# Reading a minibinder's interface with a DUF2383 protein, one side chain at a time

The target is a DUF2383 domain-containing protein from Lentilactobacillus, and the sequence used here may be just one domain of it. Its binding site is an almost entirely helical surface, where hydrophobic side chains lie alongside polar and acidic ones.

Target sequence: MKPQDLQRYAKIVSDVIEATQTNGEDLNADYETLRKAIDSDQVSDLSSDQLTKIKAHFQSGTDKHNDNVNQLQQAPVPVKVLGKHKMLVRAYEDYAAACQAMTDSIDPAKQVVAVDAFNQAEKDQEAHIAKVSDVTTRIMGLLA

The binder has 82 residues and meets the target mainly through its long first helix, with a little help from its second.

Starting binder sequence: DEGDEGLSPEERKERRQERRRKRRVLVPMELRINFLKNFLHLRHGILAENAGDEEEVASVKASIAAVEAKLAEAIAKYEAVA

Structure prediction before any mutation:
């Protein structure tokens, strides 16, 4: 296995992690608006137009996370990390699916959020990003 | 000291919610910082293995400098939030 192959792989994963962080930062203001409304039982105070824009923003973020799945799936993978890389892809797919579930919990027409679904999606996102972190740490340990 | 003890139940709840929201932003930053540190370690190993190849050494050193800059930026960003 060539050192350049390890470098190329690590760079691809690094770019995905950076994109994950920047996408999350971009969404955070709308997440906080919605989370605060849910916590104070004031979702009905958000207009249908506001909820439509928040949902569209969440959908664009979910789409970016699915782009990251594709990038990981296309990565040339060093033999020594093949198994762990499959775990990484699966964890990231699950993360993107949880982001989709959060997006889907928003009903702008009725001005409601399916709060149990939103909360479950949030817990799932937290669990899956923690798994992504654990697996990437193990991958880098194998490459060292 | 007094952390949350001088607060009403509602104020305590708001503080916990705020800390949870902050953690949501910080966790991806921690992931990136940890990854970049491991990436630097990998690059230094490659540098040692290729010491006799002047062109490869120069390329790897440039990569190390770029990753160091990203790591410094990531740490500064984390500290601004934390």
């Amino acid at each position: 296995m060539k050192p350049q192959d390890l470098q190329r792989y690590a760079k691809i994963v690094s770019d995905v992690i950076e994109a994950t962080q920047t996408n999350g930062e971009d969404l955070n203001a709308d997440y906080e608006t919605l989370r605060k409304a849910i916590d104070s039982d004031q979702v009905s105070d958000l207009s249908s137009d506001q909820l439509t824009k928040i949902k569209a923003h969440f959908q664009s973020g979910t789409d970016k996370h699915n782009d990251n799945v594709n990038q990981l799936q296309q990565a040339p993978v060093p033999v020594k990390v093949l198994g762990k890389h499959k775990m990484l892809v699966r964890a990231y797919e699950d993360y993107a699916a949880a982001c989709q579930a959060m997006t889907d919990s928003i009903d702008p027409a009725k001005q409601v959020v399916a709060v149990d679904a939103f909360n479950q999606a949030e817990k799932d996102q937290e669990a899956h990003i923690a798994k992504v972190s654990d697996v990437t740490t193990r991958i880098m340990g194998l490459l060292a | 000291d007094e952390g949350d003890e001088g607060l009403s139940p509602e104020e305590r709840k708001e503080r916990r919610q705020e800390r949870r929201r902050k953690r949501r932003v910080l966790v991806p930053m921690e992931l990136r910082i940890n990854f970049l540190k491991n990436f630097l370690h990998l690059r230094h190993g490659i540098l040692a293995e290729n010491a006799g190849d002047e062109e490869e050494v120069a390329s790897v050193k440039a990569s190390i400098a770029a990753v160091e800059a990203k790591l410094a930026e990531a740490i500064a960003k984390y500290e601004a939030v934390a």

All structures and outcomes described here are computed predictions, not laboratory measurements. Each mutant makes one change to the template, meaning the best design so far, and is compared with it. A change is carried forward only when its mutant becomes the new template.

## F35I

Binder F35, on the first helix, lies against target A10, V13, S14, I17 and M140. Isoleucine swaps its ring for a smaller, branched side chain. The predicted binding call for F35I is no change.

Isoleucine gives up target A10 and V13 but holds S14, I17 and M140, while binder R32 shifts from target I17 to Q21. The remaining hydrophobic contact seems to be enough.

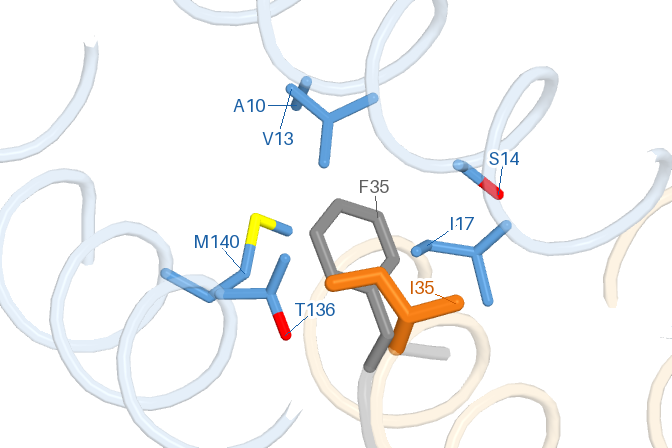
F35I, with the old side chain in gray, the new one in orange, and target A10, V13, S14, I17, T136 and M140 in blue. In every panel, a dashed line is a polar contact in that particular model; only those that persist from model to model count as bonds in the text.

## N38G

One turn along, binder N38 rests against target M140, and glycine removes its side chain. N38G comes out as probably indistinguishable from the template in predicted binding.

Glycine only grazes M140, which suggests that the asparagine contributes little here.

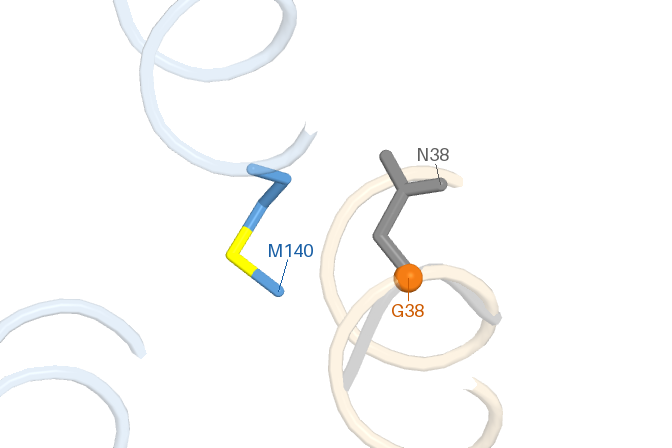
N38G beside target M140.

## E56S

Binder E56, on the second helix, just brushes target Q7. Serine shortens it and removes the charge. The E56S mutant shows unchanged predicted binding.

Serine has no lasting contact with the target, and there was apparently little to lose.

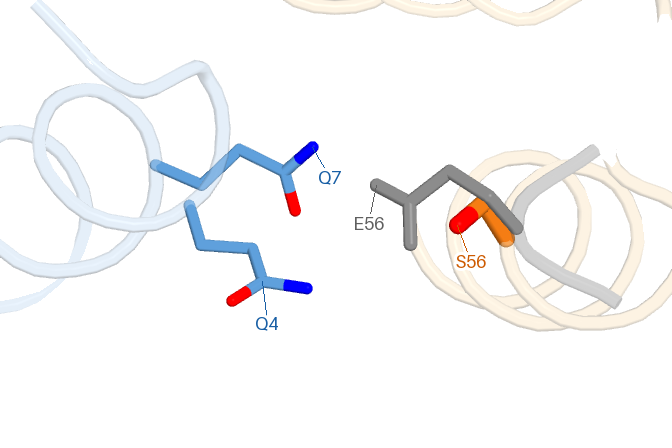
E56S with target Q4 and Q7.

## E49I

Binder E49 sits late in the first helix, without any consistent target contact. Isoleucine makes this charged position hydrophobic. The computed effect of E49I is unfavorable for binding.

Isoleucine does not engage the target either, so contacts do not explain the loss. A beta-branched, greasy side chain may simply suit this part of the helix less well.

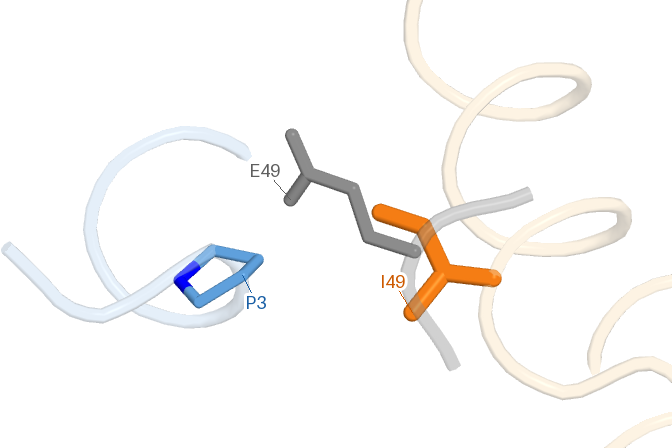
E49I with target P3.

## K70Y

From the second helix, binder K70 forms a salt bridge with target E18. Tyrosine puts a neutral ring in its place. The modelled binding call for K70Y is no change.

The bridge disappears and tyrosine finds no regular partner. Exposed charge pairs often gain little over interacting with water, which may be the case here.

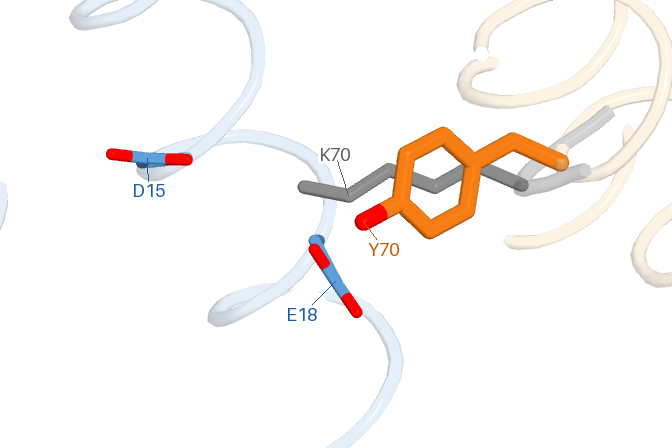
K70Y with target D15 and E18.

## M29H

Binder M29, on the first helix, leans against target Q21. Histidine replaces its flexible chain with a polar ring. M29H is flagged as probably far looser than the template in predicted binding.

Histidine hydrogen-bonds to Q21 and also touches target E25. Binder F35 gains target T136, while binder V25 loses target N28. These contacts do not readily account for so large a drop. Perhaps the rigid ring fits poorly, or its hydrogen bond fails to repay the cost of shedding water.

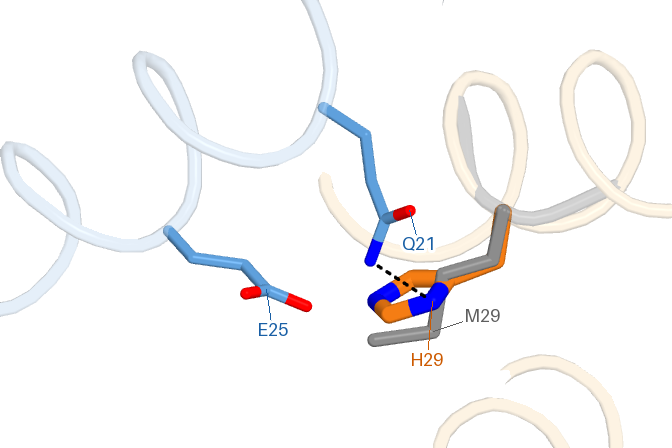
M29H beside target Q21 and E25.

## N50G

Binder N50, late in the first helix, has no persistent target contact, and glycine strips it to the backbone. The N50G mutant shows unchanged binding in the prediction.

Glycine also stays clear of the target, so this side chain looks dispensable.

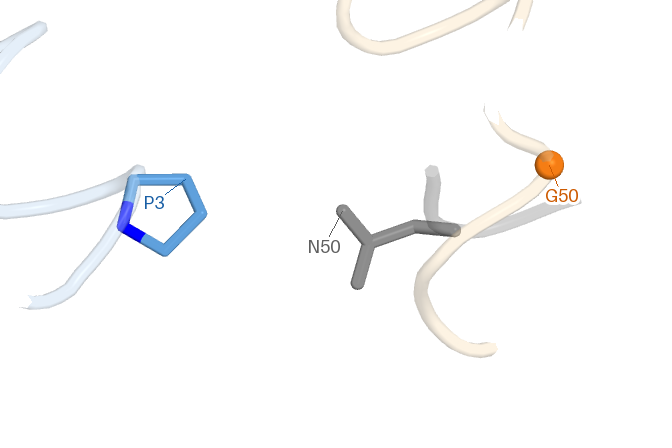
N50G with target P3.

## R24H

Binder R24, on the first helix, lies against target Y31 and hydrogen-bonds to target Q125. Histidine is shorter and mostly neutral. The predicted effect of R24H is favorable for binding, and this mutant becomes the template.

Histidine keeps Y31 but drops the Q125 bond. Nearby, binder R21 and R23 gain salt bridges to target D39 and E126 respectively, and binder V27 meets E126. Farther off, binder F35, I46 and K70 lose their respective links to target A10, P3 and E18. A more compact residue may let this stretch of helix settle more comfortably.

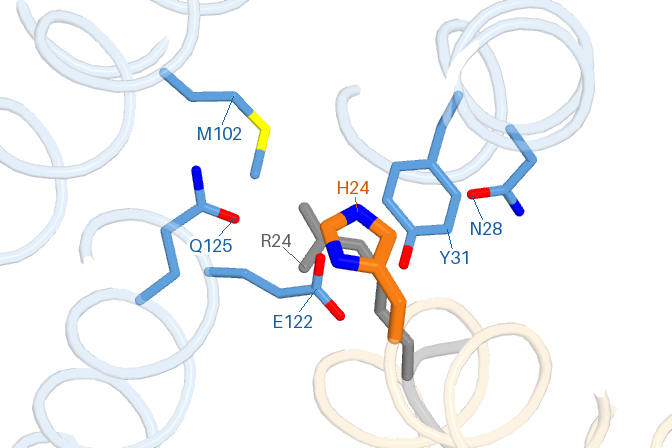
R24H among target N28, Y31, M102, E122 and Q125.

## H24V

The template's H24 touches target Y31. Valine is smaller still and entirely nonpolar. The computed binding call for H24V is no change, so histidine stays.

Valine contacts target Y31 and E122. Binder V25 and M29 pick up target E25, and binder P28 gains target T20, while binder R21 and N38 lose target D39 and T137 respectively. Neither a ring at position 24 nor the D39 salt bridge appears essential.

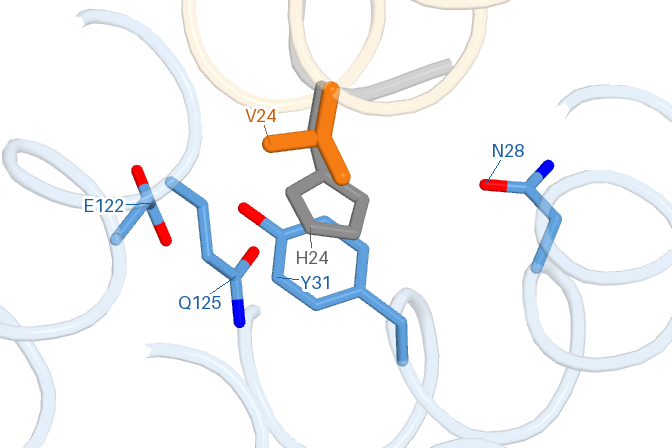
H24V among target N28, Y31, E122 and Q125.

## L42M

Binder L42, on the first helix, nestles against M140, L143 and A144 at the target's C-terminal end. Methionine is similarly hydrophobic but more flexible. L42M is probably indistinguishable from the template in modelled binding.

Methionine retains those partners and reaches target A10 too. Leucine seems to cover the patch well enough already.

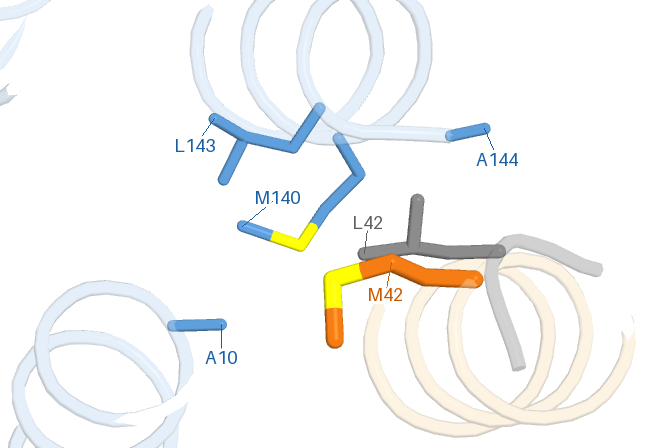
L42M with target A10, M140, L143 and A144.

## F35R

In this template, binder F35 contacts target V13, S14, I17 and M140. Arginine brings a positive charge to that spot. The F35R mutant shows greatly reduced predicted binding.

The complex cannot be modelled reliably, so there are no new contacts to describe. A likely cause is the cost of burying a charge among mostly nonpolar side chains.

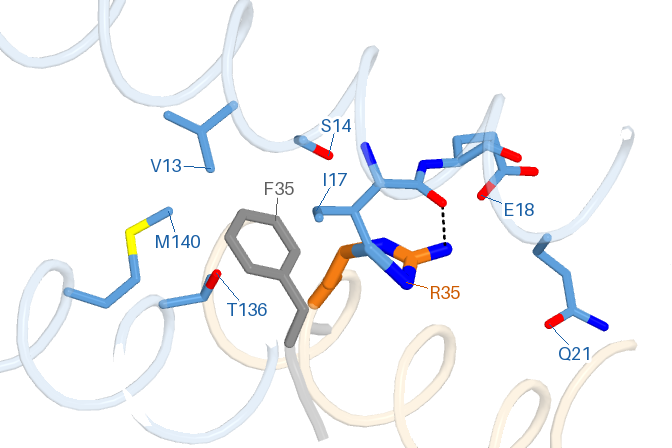
F35R with target residues including V13, S14, I17 and M140.

## F35L

Leucine now replaces the same binder ring over target V13, S14, I17 and M140, keeping the position hydrophobic. The predicted effect of F35L is strongly unfavorable for binding.

Leucine retains only S14 and I17. Binder N34 loses its hydrogen bond to target T137, and binder P28 and L42 lose target Q21 and L143 respectively, although binder H24 gains target E122 and Q125. The tolerated isoleucine kept M140, so shape and reach toward that residue may matter more than greasiness alone. That comparison is imperfect because F35I was made on an earlier template.

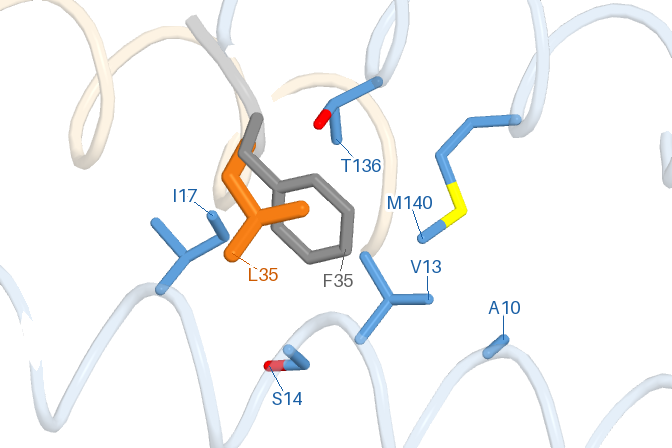
F35L among target A10, V13, S14, I17, T136 and M140.

## F39K

A turn beyond position 35, binder F39 touches target A10 and M140. Lysine trades its ring for a charged chain. The predicted binding call for F39K is no change.

Lysine merely skims target S14 and M140. This position probably lies nearer the rim of the patch than F35 does, where a charge can stay in water.

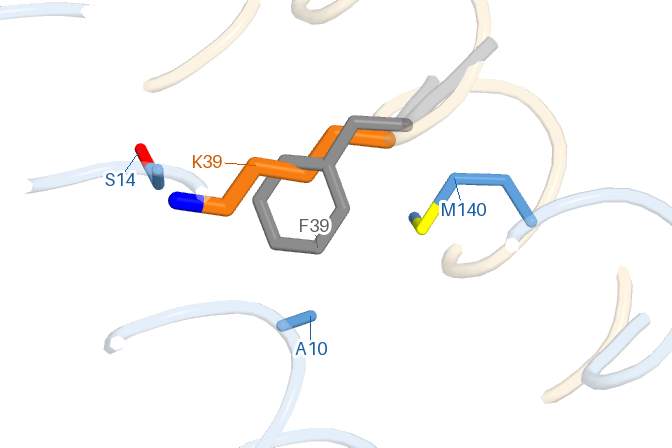
F39K with target A10, S14 and M140.

## R32N

Binder R32, on the first helix, stretches across target I17, E18 and Q21, forming a salt bridge with E18. Asparagine is short and neutral. R32N is flagged as probably tighter than the template in predicted binding, and it is carried forward alongside R24H.

Asparagine gives up E18, keeps I17 and Q21, and adds a hydrogen bond to Q21. Binder H24 bonds to target Q125, binder V25 gains target E25, and binder P28 moves from target Q21 to T20. Binder R21 and N38 lose their links to target D39 and T137. A compact amide plausibly fits this space better than a long charged chain.

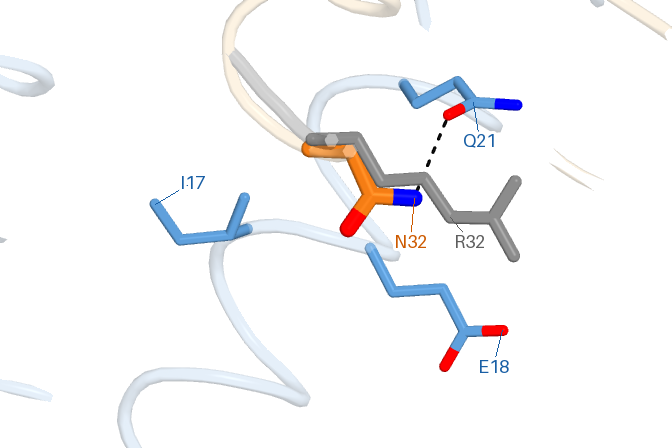
R32N beside target I17, E18 and Q21.

## E56T

Binder E56 has no sustained target contact in the new template. Here it becomes threonine, which is small and polar. The E56T mutant shows unchanged computed binding.

Threonine finds no partner either. As with serine, the result suggests a permissive position.

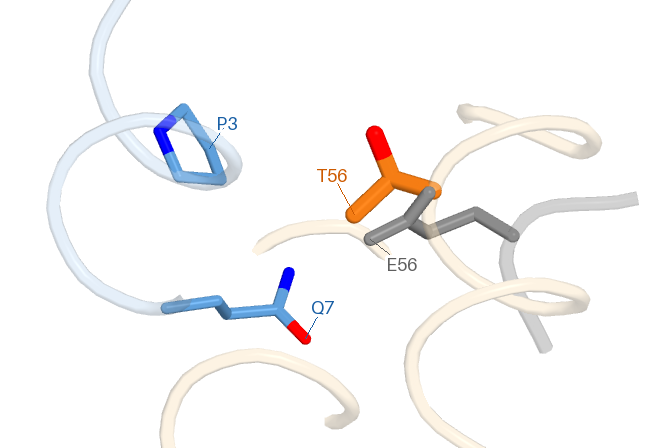
E56T with target P3 and Q7.

## L31Y

Binder L31, on the first helix, tucks among target I17, I129, V132 and S133. Tyrosine adds bulk and a hydroxyl group. The modelled effect of L31Y is unfavorable for binding.

The ring touches target I129, A130 and S133 but loses I17 and V132. Binder R23 loses its salt bridge to target E126, and binder V27 and P28 part from target I129 and T20 respectively. Tyrosine is probably too large for the space leucine fills, and disturbs its neighbors.

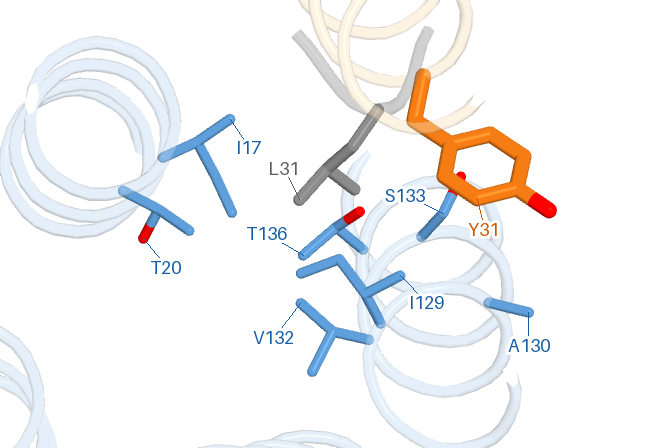
L31Y with target residues including I17, I129, A130, V132 and S133.

## L42V

Binder L42 still meets target M140, L143 and A144, and valine shortens it by one carbon. The computed binding call for L42V is no change.

Valine loses L143 but keeps the others. Taken with methionine, this suggests that hydrophobic side chains of several sizes will serve.

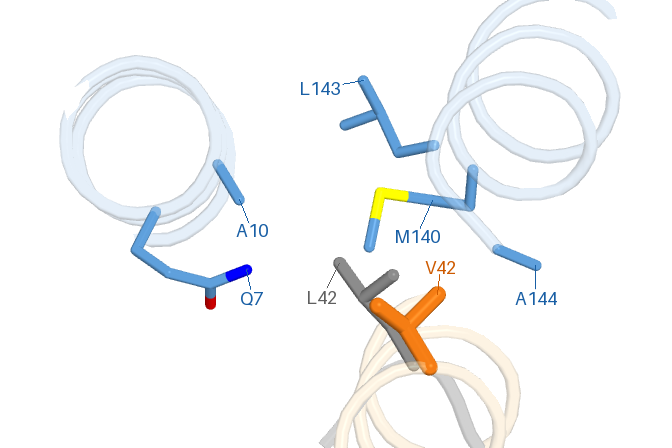
L42V with target Q7, A10, M140, L143 and A144.

## H24W

Binder H24 now rests on target Y31 and hydrogen-bonds to target Q125. Tryptophan offers a much larger ring system. H24W is probably indistinguishable from the template in predicted binding.

Tryptophan preserves both interactions and adds target L27 and E122, with no apparent benefit. Since it is tolerated, size alone cannot explain arginine's poorer showing. Arginine's charge or flexibility is the likelier drawback.

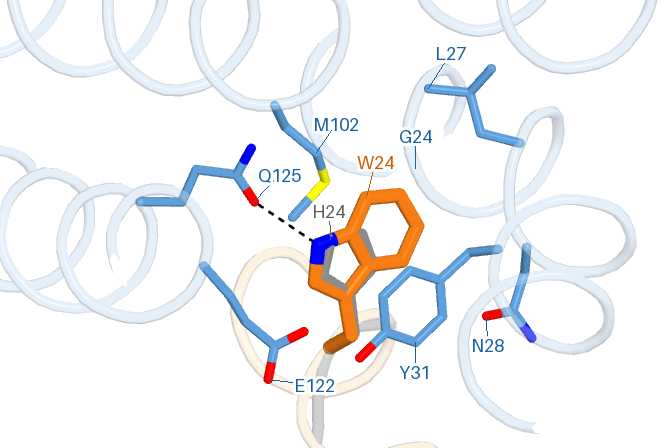
H24W with target residues including L27, Y31, E122 and Q125.

## R43L

Binder R43, toward the end of the first helix, lies against target Q7 and hydrogen-bonds to it. Leucine removes both the charge and the bonding groups. The R43L mutant shows improved predicted binding and becomes the template.

Leucine still touches Q7. Binder I46 gains target P3 and L6, binder P28 regains target Q21, and binder R20 no longer sits near the like-charged target R35. The shorter, nonpolar side chain may let this end of the helix lie closer to the target.

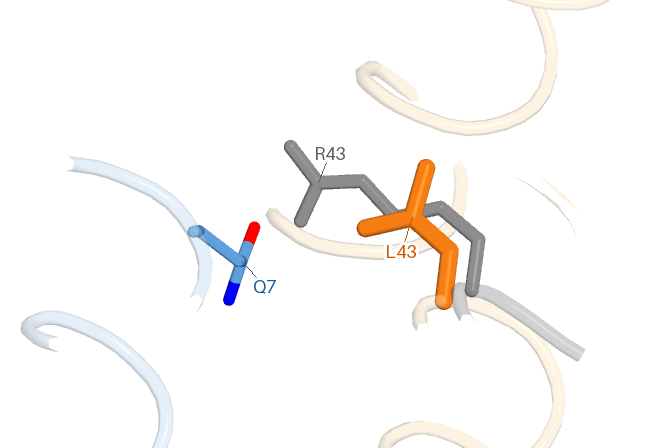
R43L beside target Q7.

## R24H, R32N and R43L together

The best design overall carries R24H, R32N and R43L. It is predicted to bind far better than the starting design, and its interface is modelled with confidence.

Final binder sequence: DEGDEGLSPEERKERRQERRRKRHVLVPMELNINFLKNFLHLLHGILAENAGDEEEVASVKASIAAVEAKLAEAIAKYEAVA

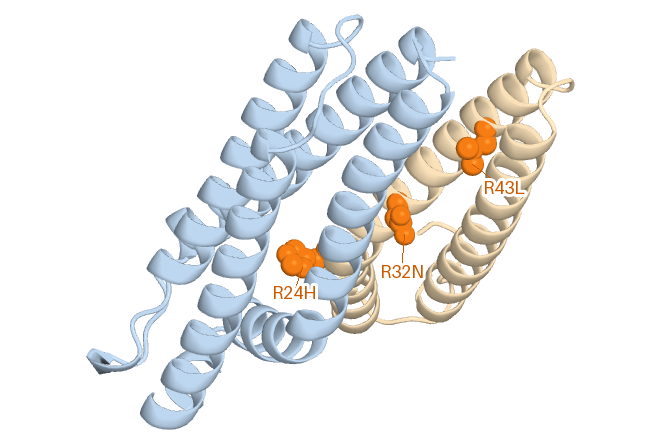
The final complex, with the target in pale blue, the binder in pale orange, and binder H24, N32 and L43 as orange spheres.

## What this target wants from a binder

The predictions favor a long helix with a well-fitted hydrophobic center. Binder L31 and F35 appear to carry it, with leucine against target I17, I129 and V132, and phenylalanine spanning target V13, I17 and M140. Isoleucine is tolerated at 35 in the starting design. Beside this center, the predictions favor flexible methionine at 29 and a short amide at 32, both facing target Q21.

Farther out, they favor largely uncharged side chains over arginine, even at the price of a hydrogen bond. Histidine, valine or tryptophan serves at binder position 24 against target Y31, and leucine serves at 43 against target Q7. Position 42 accepts leucine, methionine or valine, while 38, 39, 50, 56 and 70 tolerate the single changes tried. Charge still has a place, since binder R20, R21, R23, K70 and K77 pair with target glutamates in the final model.

The choices to avoid, by these predictions, are arginine or leucine at binder position 35, histidine at 29, bulky tyrosine at 31 and, for reasons the contacts leave open, isoleucine at 49.